A surface that mixes exposed hydrocarbon with charge poses a double problem: a binder has to cover the greasy side chains without stripping water from charged groups and leaving them unpartnered. The target here, a response regulator from Sphingobacteriaceae, offers such a site, a helix bearing isoleucine, phenylalanine and lysines beside loops rich in polar residues.

The target sequence is: MIDTNIEQQTICVIDDDKIQHFTIEKSIQMQGLTRNMICFENGEEAMTFFSTNTANASLLPDIIFLDINMPVVNGWQFLKQYELIKDQIKKEIKIYVVSSSINDSEIDQANSNIHVSGFLSKPLKPEKLREICTL

The starting binder is a nanobody with the sequence: QVQLQESGGGLVQAGGSLRLSCAASGRTDSIAVMAWFRQTPGKEREFVAAILLLIGDTLYADSVKGRLTISRGNAKNTVSLQMNVLKPDDTAVYYCAADDLASPGELYYWGQGTQVTVSS

Co-folded model of the target and the binder:
């Protein structure tokens, strides 16, 4: 079995909570998953990065963990802006919506978005993180 | 159902030291992270430090790096915050926090807080 894609993946975490960045990074390291991780503390910084680099697929992540409840640009606002630039991006990016809420309307909203690969509740458990990163 | 009990707060002169402690009780087998936050009146709660209980790795806010040290205590699910070279700006209520990986929808449990006052 050749599993080189896992070691080359770049994971992006968009979440205003630095502890979430820290715990996800450490879980990835301890499980031997990806070597690269990009973090943003709000949707605005994240969207600027994506919109600036649409032509540079090697700089863009393969997986995004997107927190919904963020200041400045929240996760839903990020998804709306992402839709406007998605066609310029030359790679498949899987977006997982992450929330500390178990609100059915957030789940339904995430599931109805064609750019969203799944909905995850916080805190993100190590086994779920491994499952997503080994798809 | 995690309860957090902070201790060790008080009044100290600038340049002095304090050691805060926090013990978690209740359903603690799913706690992965414990952390300290602080809050001054009229401001949002500010992150101070965090530690992964299993491996001991630590994270610090830039404003406290080198002066404050989070560590695991002798008892399971206990952490401390060693506070050295204290400044009046460190005056705040310090809160202990713990994550709960077993409970979806809850991010952190919070203690009641302990007051630290640094006199000039």
């Amino acid at each position: 079995m050749i599993d080189t894609n896992i070691e080359q993946q770049t994971i992006c975490v968009i979440d205003d909570d630095k502890i979430q960045h820290f715990t996800i990074e450490k879980s990835i390291q301890m499980q031997g998953l990806t070597r690269n991780m990009i973090c943003f503390e709000n949707g605005e910084e994240a969207m600027t990065f994506f919109s600036t680099n649409t032509a540079n697929a090697s700089l863009l992540p393969d997986i995004i963990f997107l927190d919904i409840n963020m200041p400045v640009v929240n996760g839903w606002q990020f998804l709306k802006q992402y839709e406007l630039i998605k066609d310029q991006i030359k790679k498949e990016i899987k977006i997982y919506v992450v929330s500390s809420s178990i609100n059915d309307s957030e789940i339904d909203q995430a599931n109805s978005n064609i750019h969203v690969s799944g909905f995850l509740s916080k805190p993100l458990k190590p086994e779920k993180l491994r499952e997503i990163c080994t798809l | 159902q995690v309860q957090l009990q902070e201790s060790g707060g008080g009044l100290v002169q600038a340049g002095g030291s304090l050691r805060l402690s926090c013990a978690a009780s209740g359903r603690t087998d799913s706690i992965a992270v414990m952390a300290w936050f602080r809050q001054t009146p009229g401001k949002e709660r500010e992150f101070v430090a965090a530690i992964l209980l299993l491996i001991g790795d630590t994270l610090y806010a830039d404003s406290v790096k080198g002066r404050l040290t989070i560590s695991r205590g002798n008892a399971k699910n206990t952490v401390s915050l060693q506070m050295n070279v204290l400044k009046p700006d460190d005056t705040a209520v310090y809160y202990c926090a713990a994550d709960d990986l077993a409970s979806p929808g809850e991010l952190y449990y919070w203690g009641q807080g302990t007051q630290v006052t640094v006199s000039s």

Residues are numbered sequentially along each chain, without an antibody scheme. Every structure and every effect on binding described here is computed, not measured.

At the start, the binder's framework residues Phe37 and Phe47 join Ala50 of CDR2, its second binding loop, around target Ile19. CDR2 continues along the target helix, meeting Lys18, Phe22, Lys26 and Met30, while CDR3 reaches target Asp17, Lys122 and Pro123.

Under the first substitution, Leu59Ser, the interface is predicted to become far weaker. Leu59, in the binder's CDR2, rests against target Lys18 and Phe22, and with serine there the binder can no longer be placed reliably. A small hydroxyl side chain is probably a poor replacement for the hydrocarbon that covers the aromatic ring and the lysine's stem.

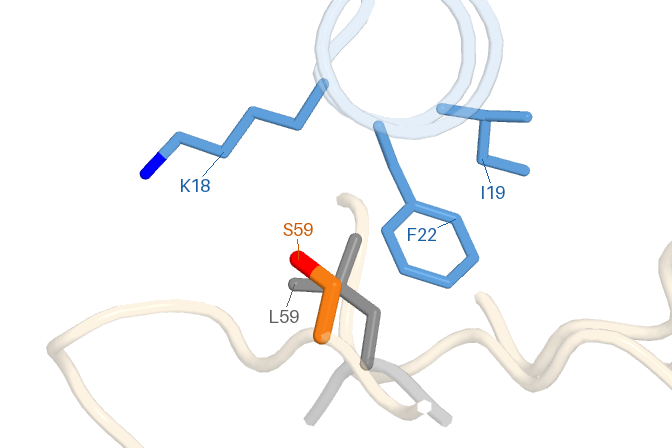
Leu59Ser is shown with the old side chain in gray, the new one in orange, and target Lys18, Ile19 and Phe22 in blue. Here and below, any dashes link polar atoms that lie close in one sampled model; some don't hold up in repeat predictions, and the text doesn't count them.

The double mutant Ala50Ile with Asp57Phe is expected to leave the binder much less able to bind. In CDR2, Ala50 touches target Ile19, while Asp57 lies against target Phe22 and forms a salt bridge with Lys26. The mutant yields no dependable complex. Crowding at Ile19 and loss of the charge pair are both plausible causes, and they cannot be separated here.

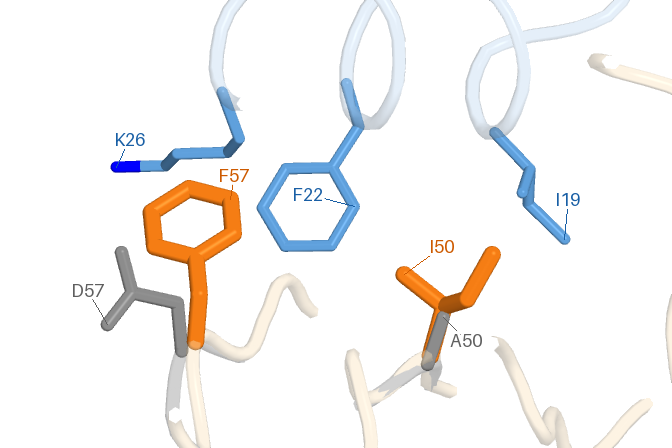
Ala50Ile and Asp57Phe are overlaid on the earlier pose, with target Ile19, Phe22 and Lys26.

Asp100Phe, compared with the starting design, is predicted to reduce affinity sharply. This CDR3 aspartate only grazes target Pro123, yet the mutant has no well-defined binding position. So slight a contact does not explain the loss.

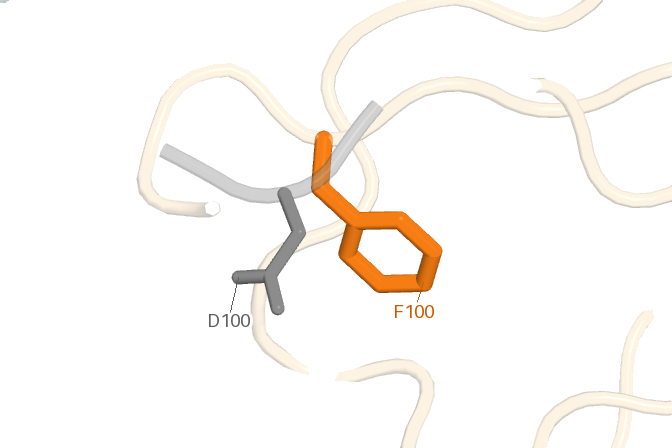
Asp100Phe is shown with no target residue near enough to be drawn.

With Glu106Leu, the modelled interface becomes far weaker. Binder Glu106, also in CDR3, just brushes target Ser100 and Pro123, and the mutant's placement is uncertain. Again the contacts offer little explanation, although a charged residue can matter to a loop's shape or hydration without holding the target.

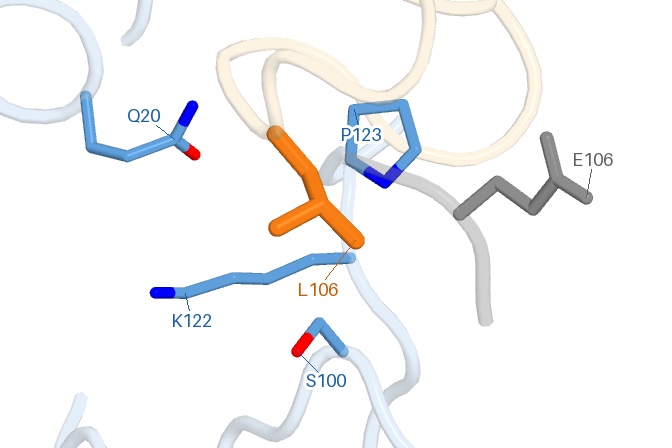
Glu106Leu is overlaid on the earlier pose, with target Gln20, Ser100, Lys122 and Pro123.

The Thr58Leu mutant is expected to bind much less well. Binder Thr58 hardly reaches target Phe22, and leucine gives no trustworthy complex. Its neighbours Asp57 and Leu59 both contact that ring, so the substitution might disturb how this stretch of CDR2 presents them.

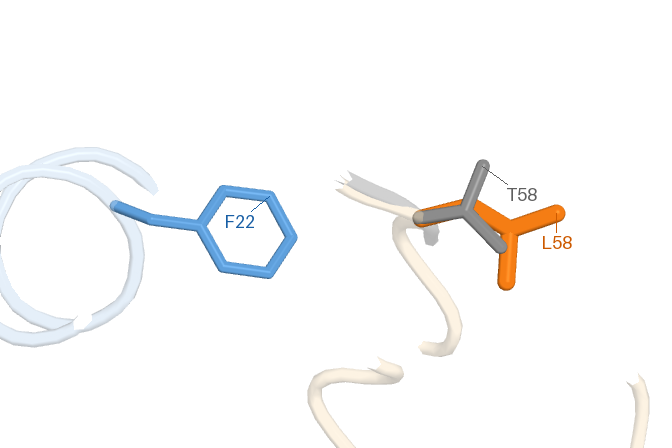
Thr58Leu is overlaid on the earlier pose beside target Phe22.

Asp100Asn together with Leu101Tyr is predicted to enhance affinity over the starting design. In CDR3, Asn100 stays as marginal to target Pro123 as the aspartate, but Tyr101 extends the leucine's contact with Pro123 to target Lys125 and Pro126. An aromatic face suits proline rings and the methylene groups of lysine.

Elsewhere, binder Pro104 meets target Ile102, binder Leu107 meets target Gln20, and binder Gly105 makes a main-chain hydrogen bond with target Ser100. The gain belongs to the pair of substitutions, and both are carried forward in the best design so far.

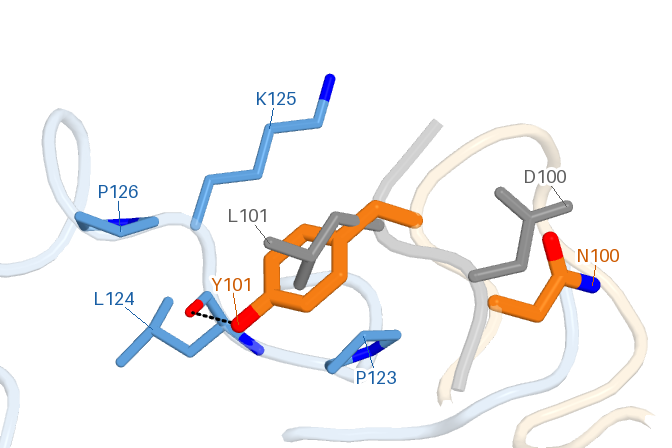
Asp100Asn and Leu101Tyr are shown with target Pro123, Leu124, Lys125 and Pro126.

Under Thr58Leu plus Pro104Leu, the computed interface becomes far weaker. Before the change, binder Thr58 skims target Phe22 and binder Pro104 leans on target Ile102; afterwards no reliable arrangement emerges. Because Thr58Leu alone has this effect in the starting design, the result says little about Pro104Leu.

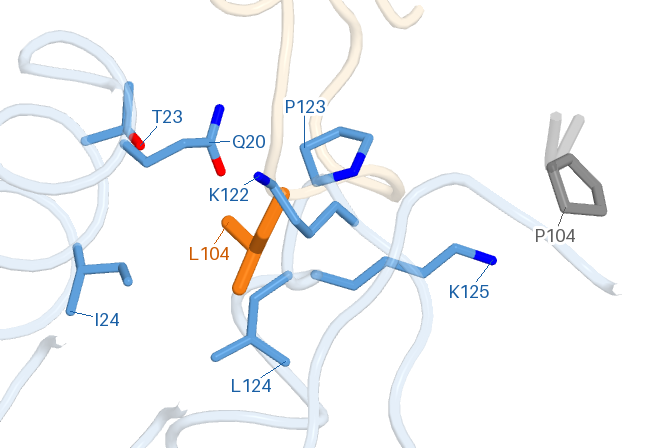
Pro104Leu is overlaid on the earlier pose, with target Gln20, Thr23, Ile24 and Lys122 through Lys125.

The Leu52Val mutant is expected to be far less able to bind. Leu52, in CDR2, lies across target Phe22 and Lys26, and with valine the binder finds no convincing position. Valine is hydrophobic too, but it is shorter and may not reach far enough to cover them.

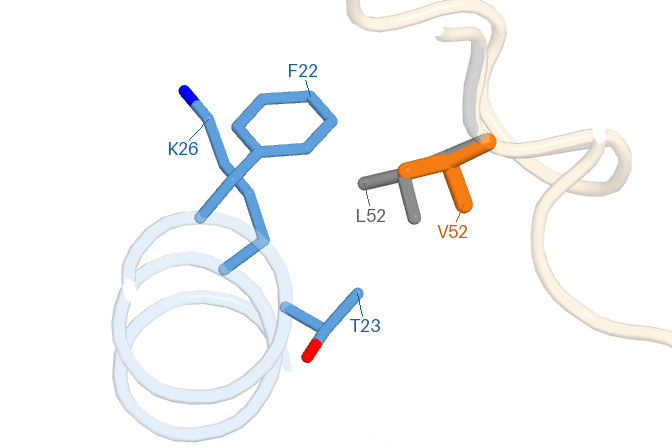
Leu52Val is overlaid on the earlier pose, with target Phe22, Thr23 and Lys26.

Asp99Gln, compared with the best design so far, is predicted to enhance affinity. Asp99 in CDR3 has no lasting contact with the target, whereas glutamine hydrogen-bonds to target Gln20. The longer, neutral amide may help both by its reach and by removing a negative charge near target Asp17. Binder Leu107 also trades target Gln20 for Ser100, and binder Val33 loses contact with target Ile19 and Thr23. Gln99 is kept.

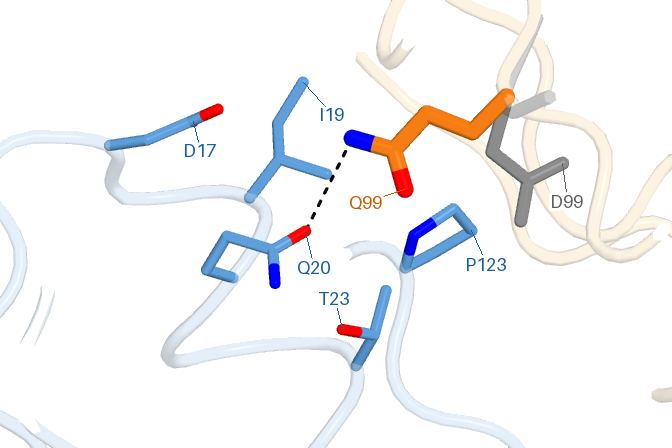
Asp99Gln is shown with target Asp17, Ile19, Gln20, Thr23 and Pro123.

Under Gly105Asn, the modelled interface becomes neither appreciably stronger nor weaker. Either residue at this CDR3 position only skirts target Ser100, Ser101 and Ile102, so the amide apparently finds room but no useful partner. Glycine stays.

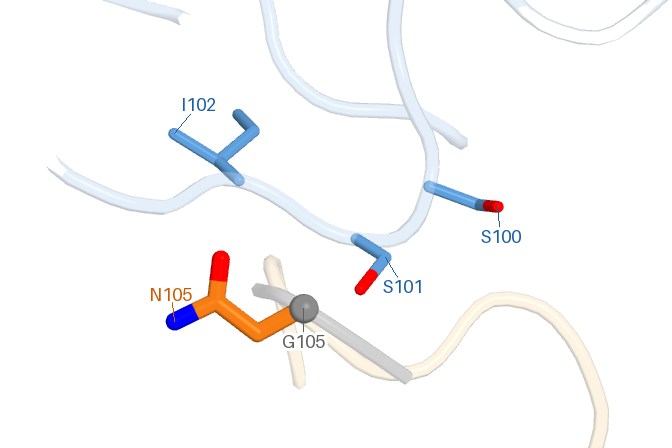
Gly105Asn is shown beside target Ser100, Ser101 and Ile102.

The Leu52Ile mutant is expected to bind about as well as the best design so far. Isoleucine keeps the leucine's contacts with target Phe22 and Lys26. It branches near the backbone just as valine does, which suggests that valine's difficulty is its size rather than its branching. Leu52 is retained.

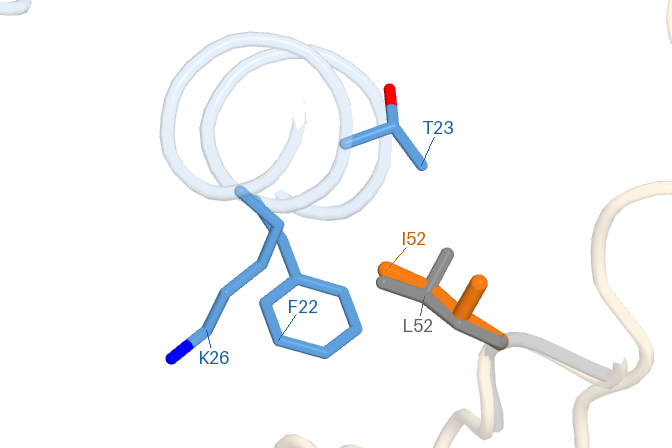
Leu52Ile is shown with target Phe22, Thr23 and Lys26.

Leu107Asp is predicted to reduce affinity. Leu107 in CDR3 nestles against target Ser100, Lys122 and Pro123, and aspartate keeps only Ser100, although binder Val33 regains target Ile19. No salt bridge to Lys122 appears. That lysine seems to be more useful here as a surface for hydrocarbon packing than as a charge to be paired.

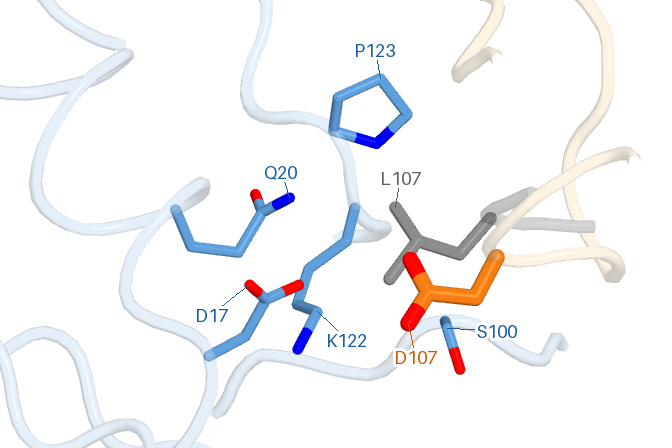
Leu107Asp is shown with target Asp17, Gln20, Ser100, Lys122 and Pro123.

With Asp57Ile and Thr58Ser together, the interface is predicted to weaken. Binder Ile57 still touches target Phe22 but gives up both the packing and the salt bridge with target Lys26, while Ser58 remains at the fringe of Phe22. The lost charge pair is the likeliest cause, though neither substitution is tested alone.

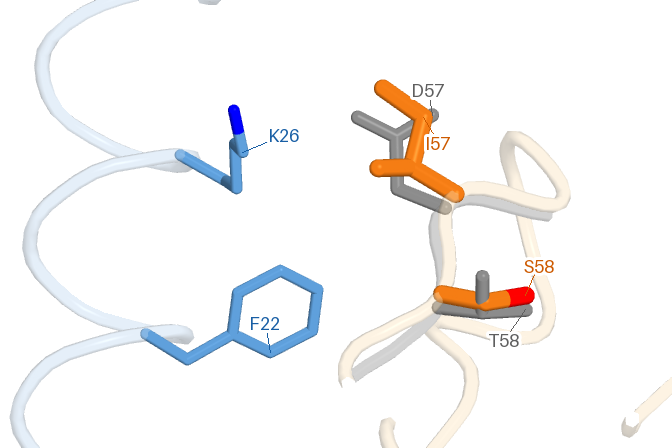
Asp57Ile and Thr58Ser are shown with target Phe22 and Lys26.

The Tyr108Lys mutant is expected to leave the binder far less able to bind. Tyr108 in CDR3 hydrogen-bonds to target Asp17 and lies against both Asp17 and Ile19. Lysine replaces all of this with a salt bridge to Asp17. A flexible charged chain, costly to remove from water, probably cannot make up for a ring that supplies nonpolar cover and a polar tip together.

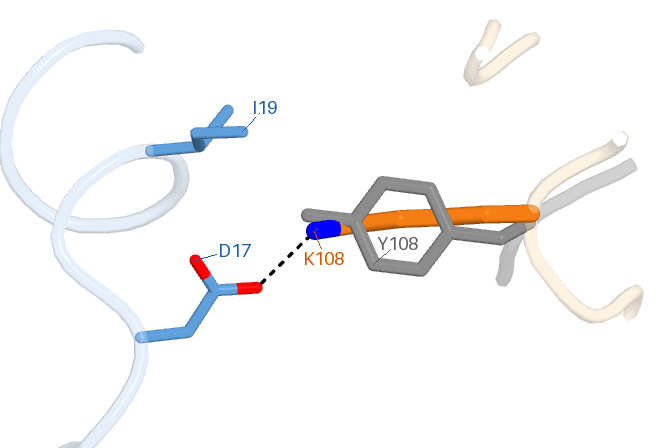
Tyr108Lys is shown with target Asp17 and Ile19.

Ala32Phe, compared with the best design so far, is predicted to enhance affinity. Ala32, in CDR1, makes no consistent contact, while phenylalanine spans target Thr23 on the helix and Pro123 on the loop. Its neighbour Val33 also recovers target Ile19 and Thr23. The ring appears to fill space that alanine leaves empty, and Phe32 is carried forward.

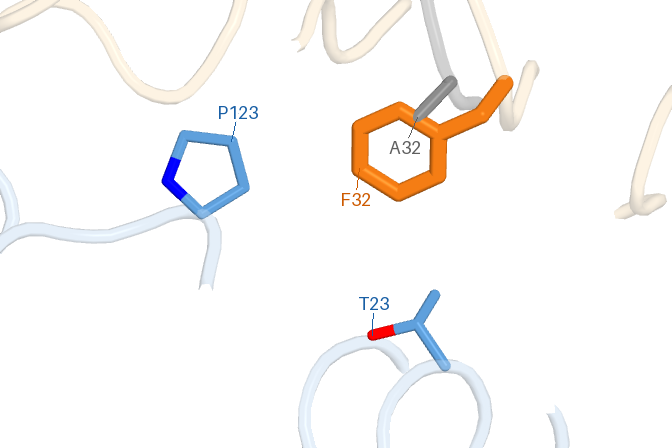
Ala32Phe is shown with target Thr23 and Pro123.

Under Tyr101Gln, the computed interface becomes weaker. Binder Tyr101 covers target Pro123, Lys125 and Pro126, all of which glutamine scarcely reaches. This single substitution supports the idea that the broad ring contributes in its own right, although it says nothing about Asn100.

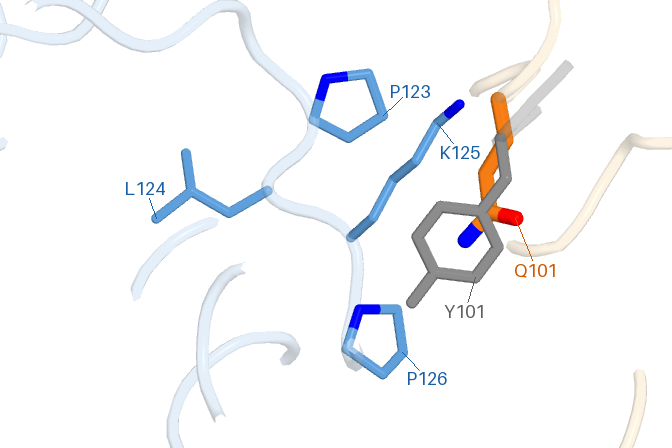
Tyr101Gln is shown with target Pro123, Leu124, Lys125 and Pro126.

The mutant combining Leu52Pro and Glu106Gly is expected to bind far less well. Binder Pro52 still meets target Phe22 and Lys26, while binder Leu54 gains target Met30 and binder Ile55 gains Lys26. In CDR3, where Glu106 only grazes target Ser100, Gly106 and Gly105 now form main-chain hydrogen bonds with target Lys122.

Binder Leu107, however, loses its hold on target Ser100, Lys122 and Pro123. Proline restricts a backbone and glycine loosens it, so either could reshape a loop, and the new contacts apparently do not repay what is lost.

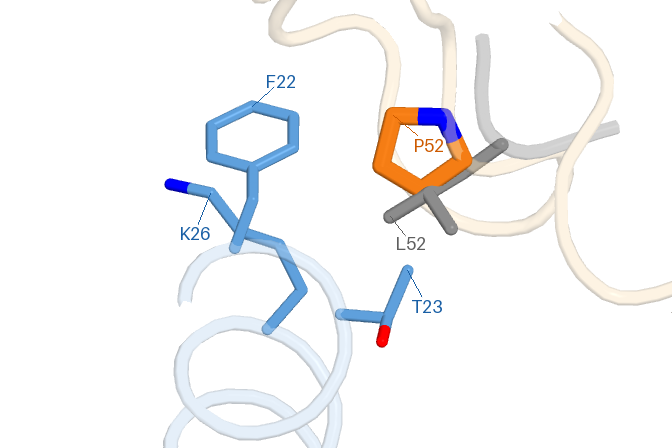
Leu52Pro is shown with target Phe22, Thr23 and Lys26.

The best design overall carries Ala32Phe, Asp99Gln, Asp100Asn and Leu101Tyr. It is predicted to bind far better than the start, and its interface is modelled with confidence.

Its sequence is: QVQLQESGGGLVQAGGSLRLSCAASGRTDSIFVMAWFRQTPGKEREFVAAILLLIGDTLYADSVKGRLTISRGNAKNTVSLQMNVLKPDDTAVYYCAAQNYASPGELYYWGQGTQVTVSS

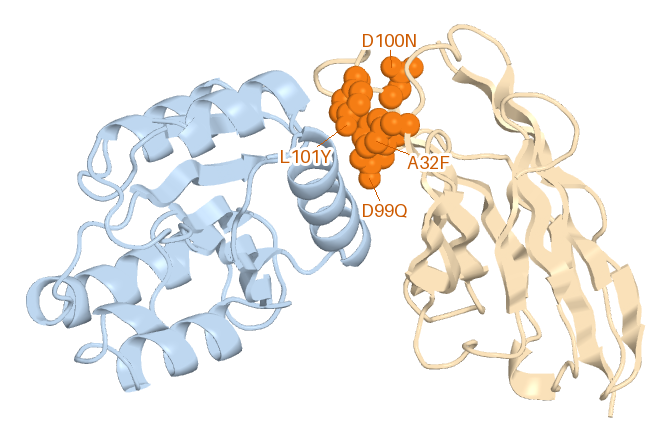
The final complex is shown with the target in pale blue, the binder in pale orange, and the side chains that differ from the start as orange spheres.

Along the target helix, the predictions favor hydrophobic cover with well-placed polar partners. Binder Val33, Phe37, Phe47, Ala50 and Tyr108 surround target Ile19, with the tyrosine also bonding to target Asp17. Target Phe22 is best served by leucine at binder position 59 and leucine or isoleucine at 52, and target Lys26 probably by aspartate at 57. Glutamine is favored over aspartate at binder position 99, although its bond to target Gln20 is not among the final design's steady contacts.

Around target Pro123, the predictions favor broad side chains on the binder: aromatic rings at 32 and 101, and leucine at 107. They argue against shrinking the main packing residues, exchanging them for charges merely because an opposite charge is near, or introducing proline at 52 together with glycine at 106. They also disfavor the large hydrophobic residues tried at 58, 100 and 106, so a position that hardly contacts the target is not necessarily free to change.